# Editing a nanobody against a fatty acid oxidation subunit

Target, from the Enterobacteriaceae multifunctional fatty acid oxidation complex subunit alpha: MLYKGDTLYLDWLEDGIAELVFDAPGSVNKLDTATVASLGEAIGVLEQQSDLKGLLLRSNKSSLYRRC

Starting nanobody (VHH): QVQLQESGGGLVAAGGSLRLSCAASGNISSINSYGWYRQAPGKERELVASIASIGTTNYADSVKGRFTISRDNAKNTVYLAMASLKPEDTAVYYCAARIFIPLDGDIILFRVIDYWGQGTQVTVSS

In silico complex, binder last:
């Protein structure tokens, strides 16, 4: 785990590829003040990774619409 | 497609100050963030400070309160103001620019490209 906040997390998906996941409690993700602050911290962690080659943005809310 | 040129390095006594400059040219409108990195002999390159296009700044713990990153959009130049310099700050300092490129029109997957300057030496004498 590269960064874990209350509403988002950042982790390696595979070598050189990071994923940033919006994972707020409840049914929706919001760009509220806490999430913006967490995003700034996650970007800072990404900038420490000089071997970063790719970034995936993902939302946990898309999985809430699946009928699996 | 981005060129970065550092300047302002040199020899300075401990406790002194320097300001590094990084002039950007080329496809600069695409840059998502700038960073200052440093590499001392025998050590890995480390982030010192960064500034995103949205204005967010980040600093390494070792330089907080002593170093300040800023930018002048009219001059396409990023600065690193260094104060209270210590011998441990001795390194080659590199300017970098980071661009995120969407893959195949997919707005959720990005290729990351970093552009680097040539580096400028900072030497802090005890």
């Amino acid at each position: 785990m590269l960064y874990k906040g209350d509403t988002l997390y950042l982790d390696w998906l595979e070598d050189g590829i990071a994923e940033l996941v919006f994972d707020a409690p409840g049914s929706v993700n919001k760009l509220d003040t806490a999430t913006v602050a967490s995003l700034g911290e996650a970007i800072g962690v990404l900038e420490q990774q000089s071997d970063l080659k790719g970034l995936l943005l993902r939302s946990n809310k898309s999985s809430l619409y699946r009928r699996c | 497609q981005v060129q970065l040129q550092e300047s302002g390095g040199g020899l300075v006594a401990a406790g002194g100050s320097l300001r590094l400059s990084c002039a950007a040219s080329g496809n600069i409108s695409s840059i998502n963030s700038y960073g200052w990195y440093r590499q001392a002999p025998g050590k890995e390159r480390e982030l010192v400070a960064s500034i995103a296009s949205i204005g967010t700044t980040n600093y390494a713990d070792s330089v907080k309160g002593r170093f300040t990153i800023s930018r002048d959009n009219a001059k396409n130049t990023v600065y690193l103001a260094m104060a209270s310099l210590k011998p441990e700050d001795t390194a080659v300092y590199y300017c970098a620019a980071r661009i995120f490129i969407p893959l195949d029109g997919d707005i959720i997957l990005f290729r990351v490209i970093d552009y680097w300057g040539q580096g400028t030496q900072v030497t802090v004498s005890s």

Numbering is sequential along each chain, not an antibody scheme. The site comprised a target helix carrying Glu47, a loop from Gln49 to Lys53, and a strand from Gly54 to Leu57. The nanobody's framework and CDR2 met the helix, while CDR3 gripped the loop and paired with the strand.

Every structure and binding outcome here was predicted, and none was measured. Each mutant added binder edits to the best design so far, the incumbent.

## 1. S33G and D114Y

Ser33 in CDR1 grazed target Glu47, and Asp114 in CDR3 grazed target Ser50. The predicted call was that binding fell sharply. No reliable pose emerged, which the loss of such light contacts did not explain.

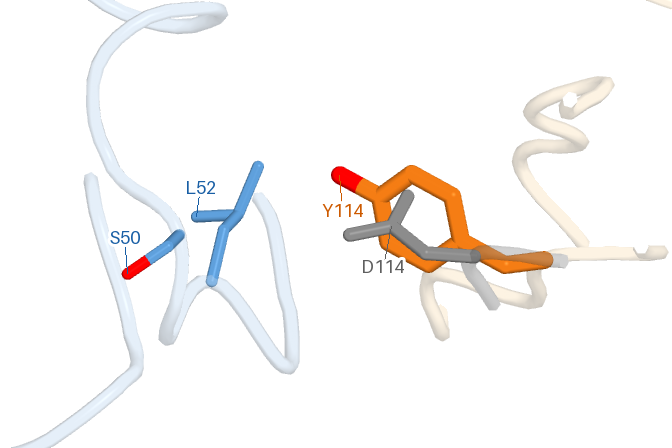
D114Y near target Ser50 and Leu52, with the old side chain gray, the new one orange and target residues blue. Throughout, dashed lines are the polar contacts of just the one model drawn; the text goes by what most predictions agree on, which may be fewer bonds.

## 2. R98H and L109T

In CDR3, Arg98 hydrogen-bonded to the backbone of target Leu46 and Gln49 and lay against Leu52, while Leu109 contacted target Leu56. The thing to know is that these edits greatly weakened the modelled interaction. The complex could not be placed confidently, perhaps because histidine lacks arginine's reach and multiple hydrogen-bond donors.

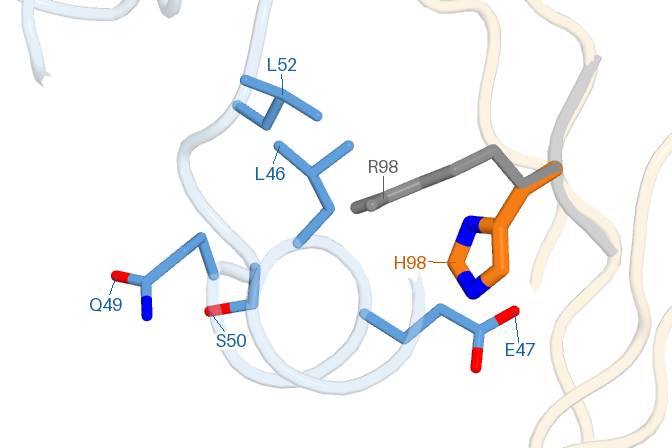
R98H laid onto the earlier pose, near target Leu46, Gln49 and Leu52.

## 3. F100Y and I108M

Phe100 rested on target Leu55, and Ile108 paired backbones with target Leu57. The bottom line was improved predicted binding, making this the incumbent. Both contacts persisted, and Met108 added packing against target Leu57 and Leu64, although binder Ser50 lost its hydrogen bond to Glu47. The extra packing may have helped, but neither edit was isolated.

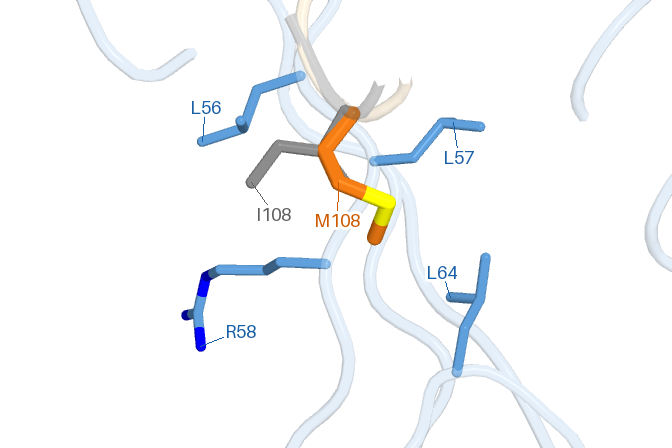
I108M near target Leu57 and Leu64.

## 4. L109T and R111Y

Leu109 leaned on target Leu56, while Arg111 brushed target Lys53 and Gly54. With this mutant, computed affinity decreased relative to the incumbent. Thr109 only skimmed Leu55 and Leu56, and Tyr111 only Lys53. Shorter, more polar threonine probably covered the hydrophobic strand less well.

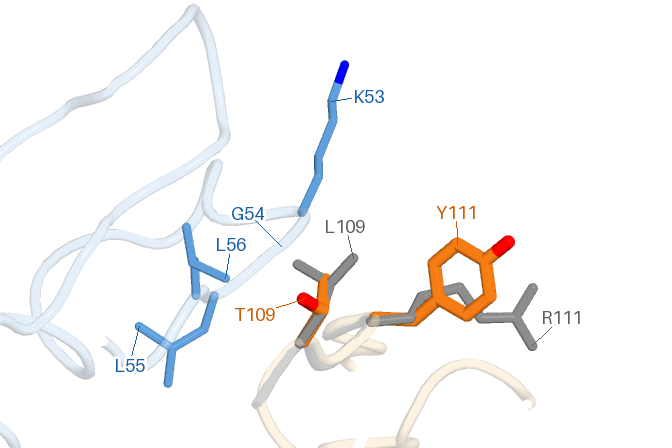
L109T and R111Y beside target Lys53 through Leu56.

## 5. S50E and L109V

Binder Ser50 in CDR2 sat against target Glu47, and Leu109 against target Leu56. Once these edits were made, the predicted interaction was severely undermined. No dependable pose remained, plausibly because the new glutamate repelled Glu47, though the shorter valine could have contributed.

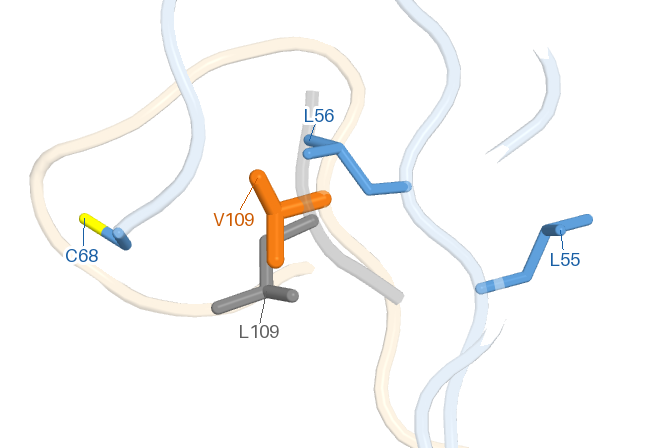
L109V near target Leu55 and Leu56.

## 6. Y100S and D114N

Tyr100 covered target Leu55, while Asp114 lightly touched target Ser50 and Leu52. The mutant's expected affinity trailed the incumbent's. Asn114 hydrogen-bonded to the Leu52 backbone and binder Ser50 regained its bond to Glu47, but Ser100 made no lasting contact. Losing the ring apparently outweighed the new hydrogen bonds.

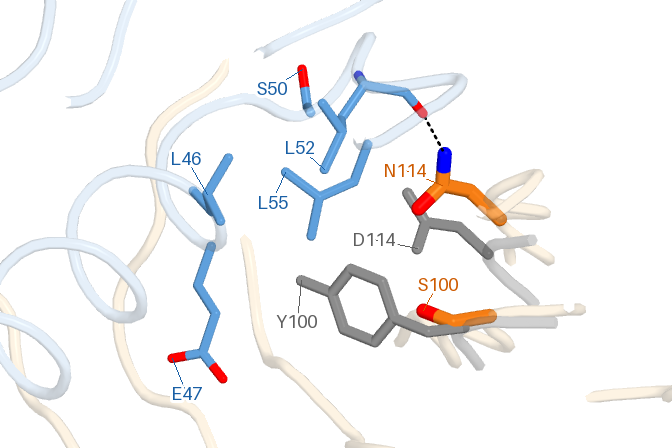
Y100S and D114N with target Ser50, Leu52 and Leu55.

## 7. A52V and N58Y

In CDR2, Ala52 had no consistent contact, and Asn58 rested on target Gly44. The predicted call was that binding rose, and both edits were carried forward. Val52 met target Glu47, and binder Ser50 recovered its hydrogen bond there. Tyr58 lay across target Gly40, Ile43 and Gly44, hydrogen-bonding to the Gly40 backbone. Glycines leave a helix face open, which likely suited a flat ring.

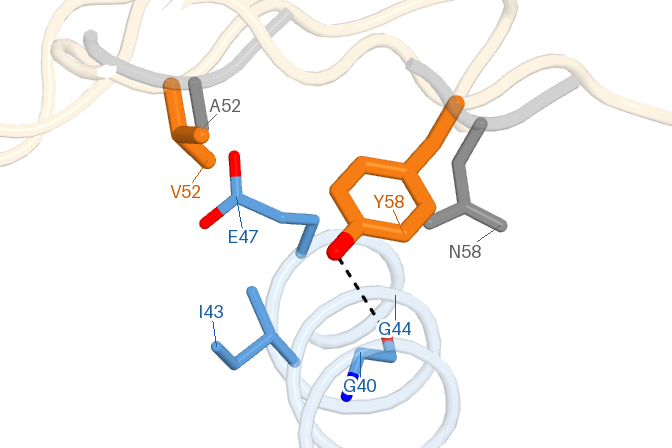
N58Y and A52V against target Gly40, Ile43, Gly44 and Glu47.

## 8. S33K and S50N

Both binder serines now hydrogen-bonded to target Glu47, with Ser50 also packing against it. What mattered was that these edits greatly weakened the predicted interaction. The pose became uncertain despite lysine's complementary charge, suggesting little room for larger side chains here.

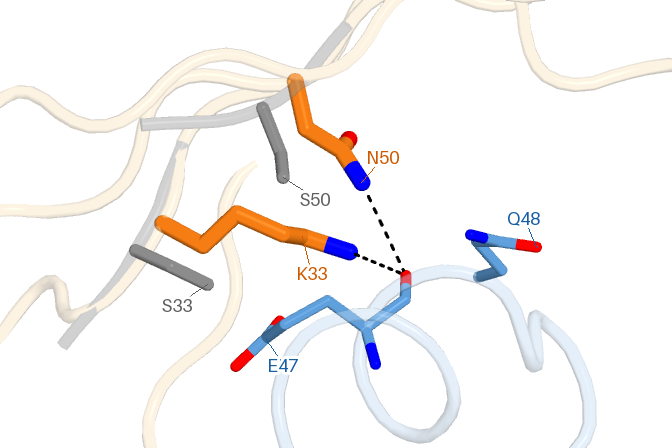
S33K and S50N near target Glu47 and Gln48.

## 9. Y58W and D114T

Tyr58 spanned target Gly40, Ile43 and Gly44, and Asp114 skimmed target Ser50 and Leu52. The bottom line was poorer computed binding. Trp58 packed against Gly44 and Gln48 without the Gly40 hydrogen bond, and Thr114 just reached Leu52. Binder Tyr100 gained Leu46 packing and a bond to Glu47, while binder Ser50 lost Glu47. The bulkier ring may have shifted the fit.

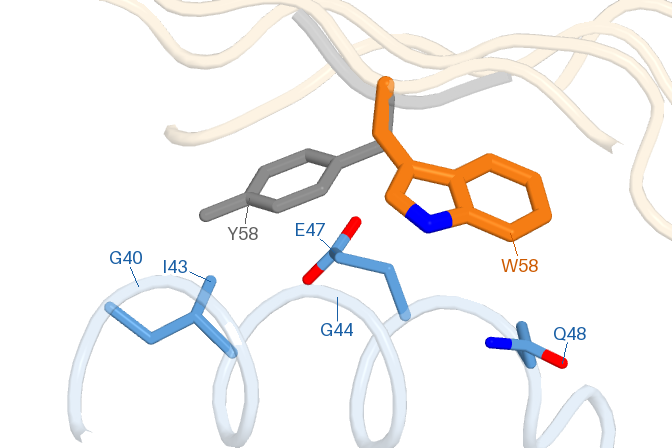
Y58W near target Gly40, Gly44 and Gln48.

## 10. R98H and M108L

Arg98 held the backbone of target Leu46 and Gln49, while Met108 paired with and packed against target Leu57. For this mutant, predicted affinity dropped far below the incumbent's. No credible pose was found, as in mutant 2, pointing to their shared edit, R98H.

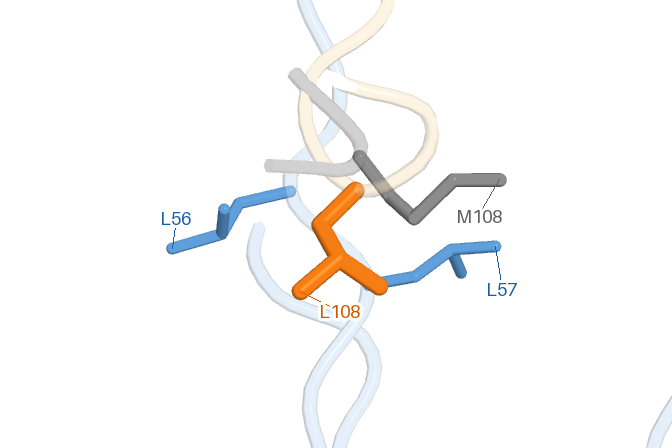
M108L near target Leu56 and Leu57.

## 11. V112D and D114T

Val112 nestled against target Leu52, Lys53 and Gly54 and paired backbones with Lys53, while Asp114 grazed the same loop. With these edits made, the modelled interaction was badly undermined and the pose unresolved. D114T had appeared in a milder loss, so burying a charge at 112 was the likelier cause.

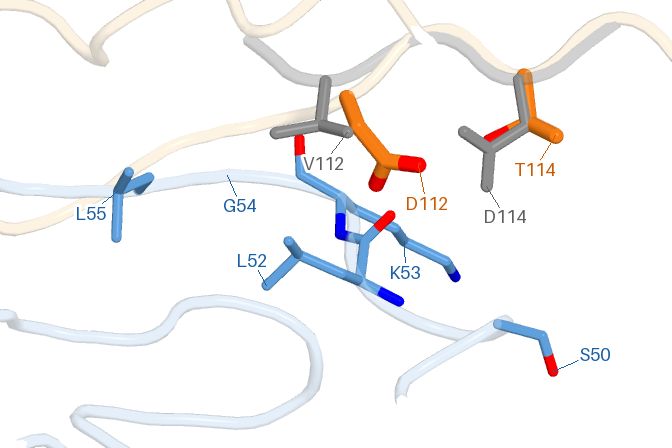
V112D and D114T laid onto the earlier pose, near target Ser50, Leu52, Lys53 and Gly54.

## 12. V52A and R98E

Binder Val52 touched target Glu47, and Arg98 bonded to the backbone of target Leu46 and Gln49. The predicted affinity conferred by these edits trailed the incumbent's by far, with no trustworthy pose. Earlier incumbents had tolerated Ala52, implicating Glu98, whose carboxylate cannot donate hydrogen bonds to backbone carbonyls.

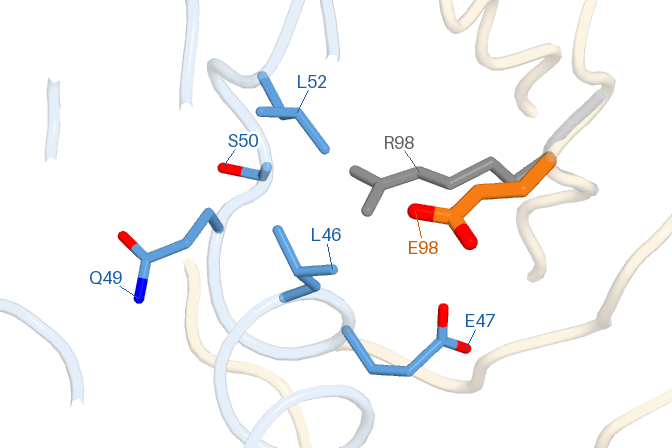
R98E laid onto the earlier pose, near target Leu46, Glu47 and Gln49.

## 13. S33R and Y58F

Ser33 hydrogen-bonded to target Glu47, and Tyr58 to the backbone of target Gly40. The call was that computed binding fell steeply. Arg33 formed a salt bridge with Glu47, but binder Ser50 stopped packing there. Phe58 kept Ile43 and Gly44 while losing Gly40. Crowding and the missing hydroxyl could both have cost more than the salt bridge offered.

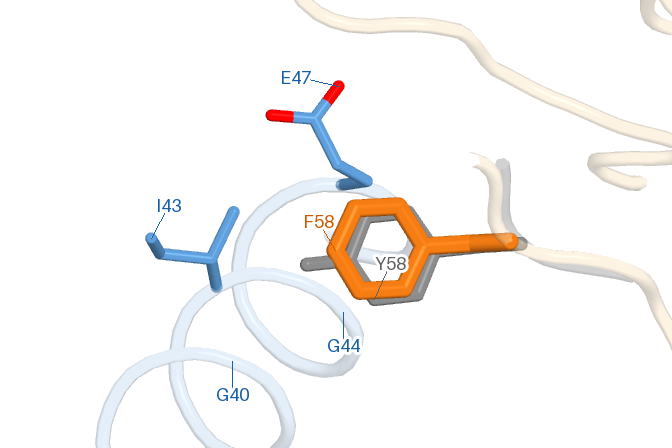
Y58F beside target Gly40, Ile43 and Gly44.

## 14. Y58I and L109N

Tyr58 lay along the target helix from Gly40 to Gly44, and Leu109 met target Leu56. The point to note is that the predicted interaction weakened greatly. Ile58 contacted Gly44 and Glu47, giving up Ile43 and the Gly40 bond. Asn109 still met Leu56, but a polar amide was probably a poor partner for leucine.

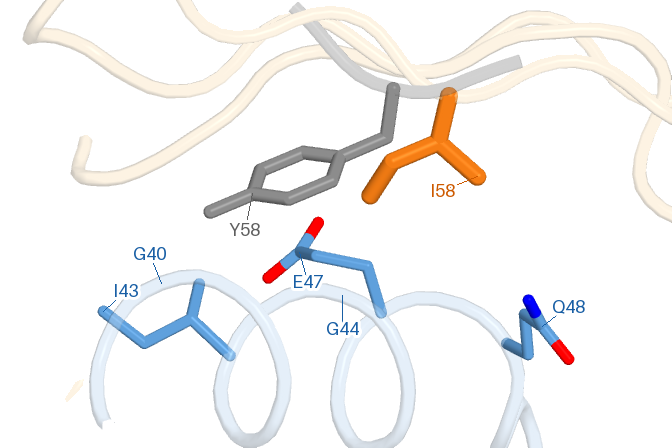
Y58I near target Gly40, Ile43, Gly44 and Glu47.

## 15. M108I and L109I

Met108 paired with and packed against target Leu57, while Leu109 adjoined target Leu56. The bottom line was essentially unaffected predicted binding, so the incumbent stayed. Ile108 kept only the backbone bond, and Ile109 preserved the Leu56 contact. Methionine's packing seemed dispensable, and isoleucine a fair substitute for leucine.

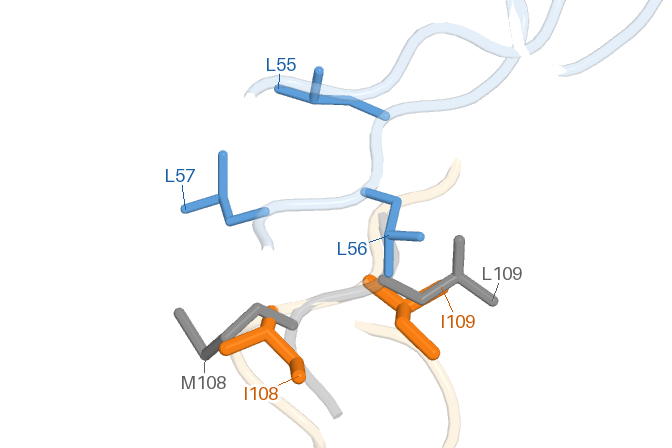
M108I and L109I along target Leu55, Leu56 and Leu57.

## 16. I107L and M108N

In CDR3, Ile107 made no persistent contact, while Met108 engaged target Leu57 through backbone and side chain. With this mutant, expected affinity increased, and it became the incumbent. Leu107 brushed Leu57, and Asn108 retained just the backbone bond. These contacts did not explain the gain.

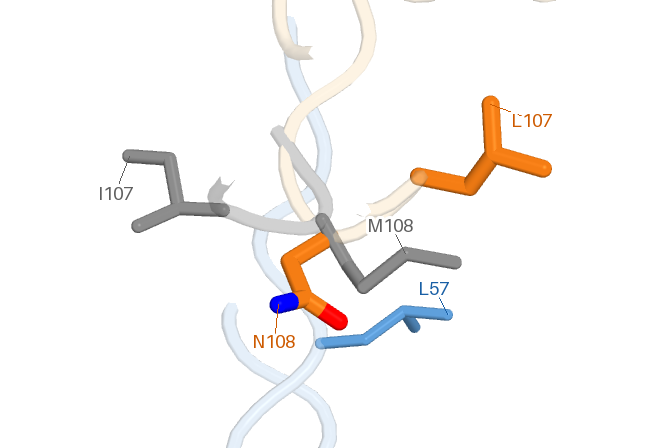
M108N and I107L beside target Leu57.

## 17. S33D and V112I

Ser33 hydrogen-bonded to target Glu47, and Val112 fitted against target Leu52, Lys53 and Gly54. Once these edits were made, the predicted interaction was deeply undermined, leaving no convincing pose. Asp33 may have repelled Glu47, or the larger isoleucine may have crowded the loop.

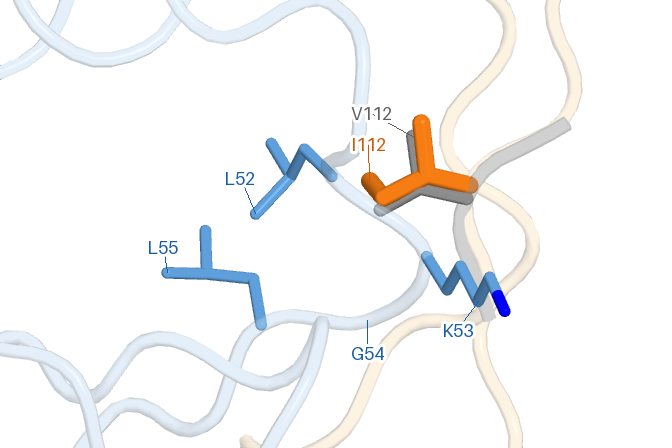
V112I near target Leu52, Lys53 and Gly54.

## The resulting design

Mutant 16 was the overall best, with a confidently modelled interface and far better predicted binding than the start. It differed from the start by A52V, N58Y, F100Y, I107L and I108N.

Final sequence: QVQLQESGGGLVAAGGSLRLSCAASGNISSINSYGWYRQAPGKERELVASIVSIGTTYYADSVKGRFTISRDNAKNTVYLAMASLKPEDTAVYYCAARIYIPLDGDLNLFRVIDYWGQGTQVTVSS

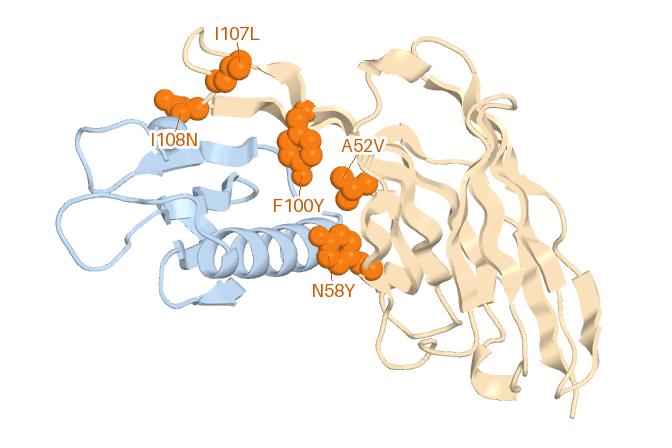
The final complex, with the target pale blue, the binder pale orange and side chains differing from the start as orange spheres.

## What this target wants

Edits came in pairs, so preferences at single positions remain inferences. On the helix, the predictions favored tyrosine at binder position 58, with a ring for the glycine-rich face and a hydroxyl for target Gly40. They favored small, neutral serines at 33 and 50 around target Glu47, and Arg98 for the backbone of target Leu46 and Gln49. Framework Tyr37 and Leu47 also held the helix, and Trp116 met target Ser50, but none was varied.

Along the target strand and loop, the predictions favored backbone pairing through binder positions 108, 110 and 112, with varied side chains tolerated at 108. Packing called for an aromatic at 100, leucine or isoleucine at 109, and valine at 112, alongside the unedited Phe110.

The predictions argued against replacing Arg98, Tyr58 or Val112, putting charge or bulk at 33 or 50, and using small or polar residues at 109. No mutant that altered Asp114 was favored either. A new hydrogen bond or salt bridge did not raise predicted affinity when existing packing was lost alongside it.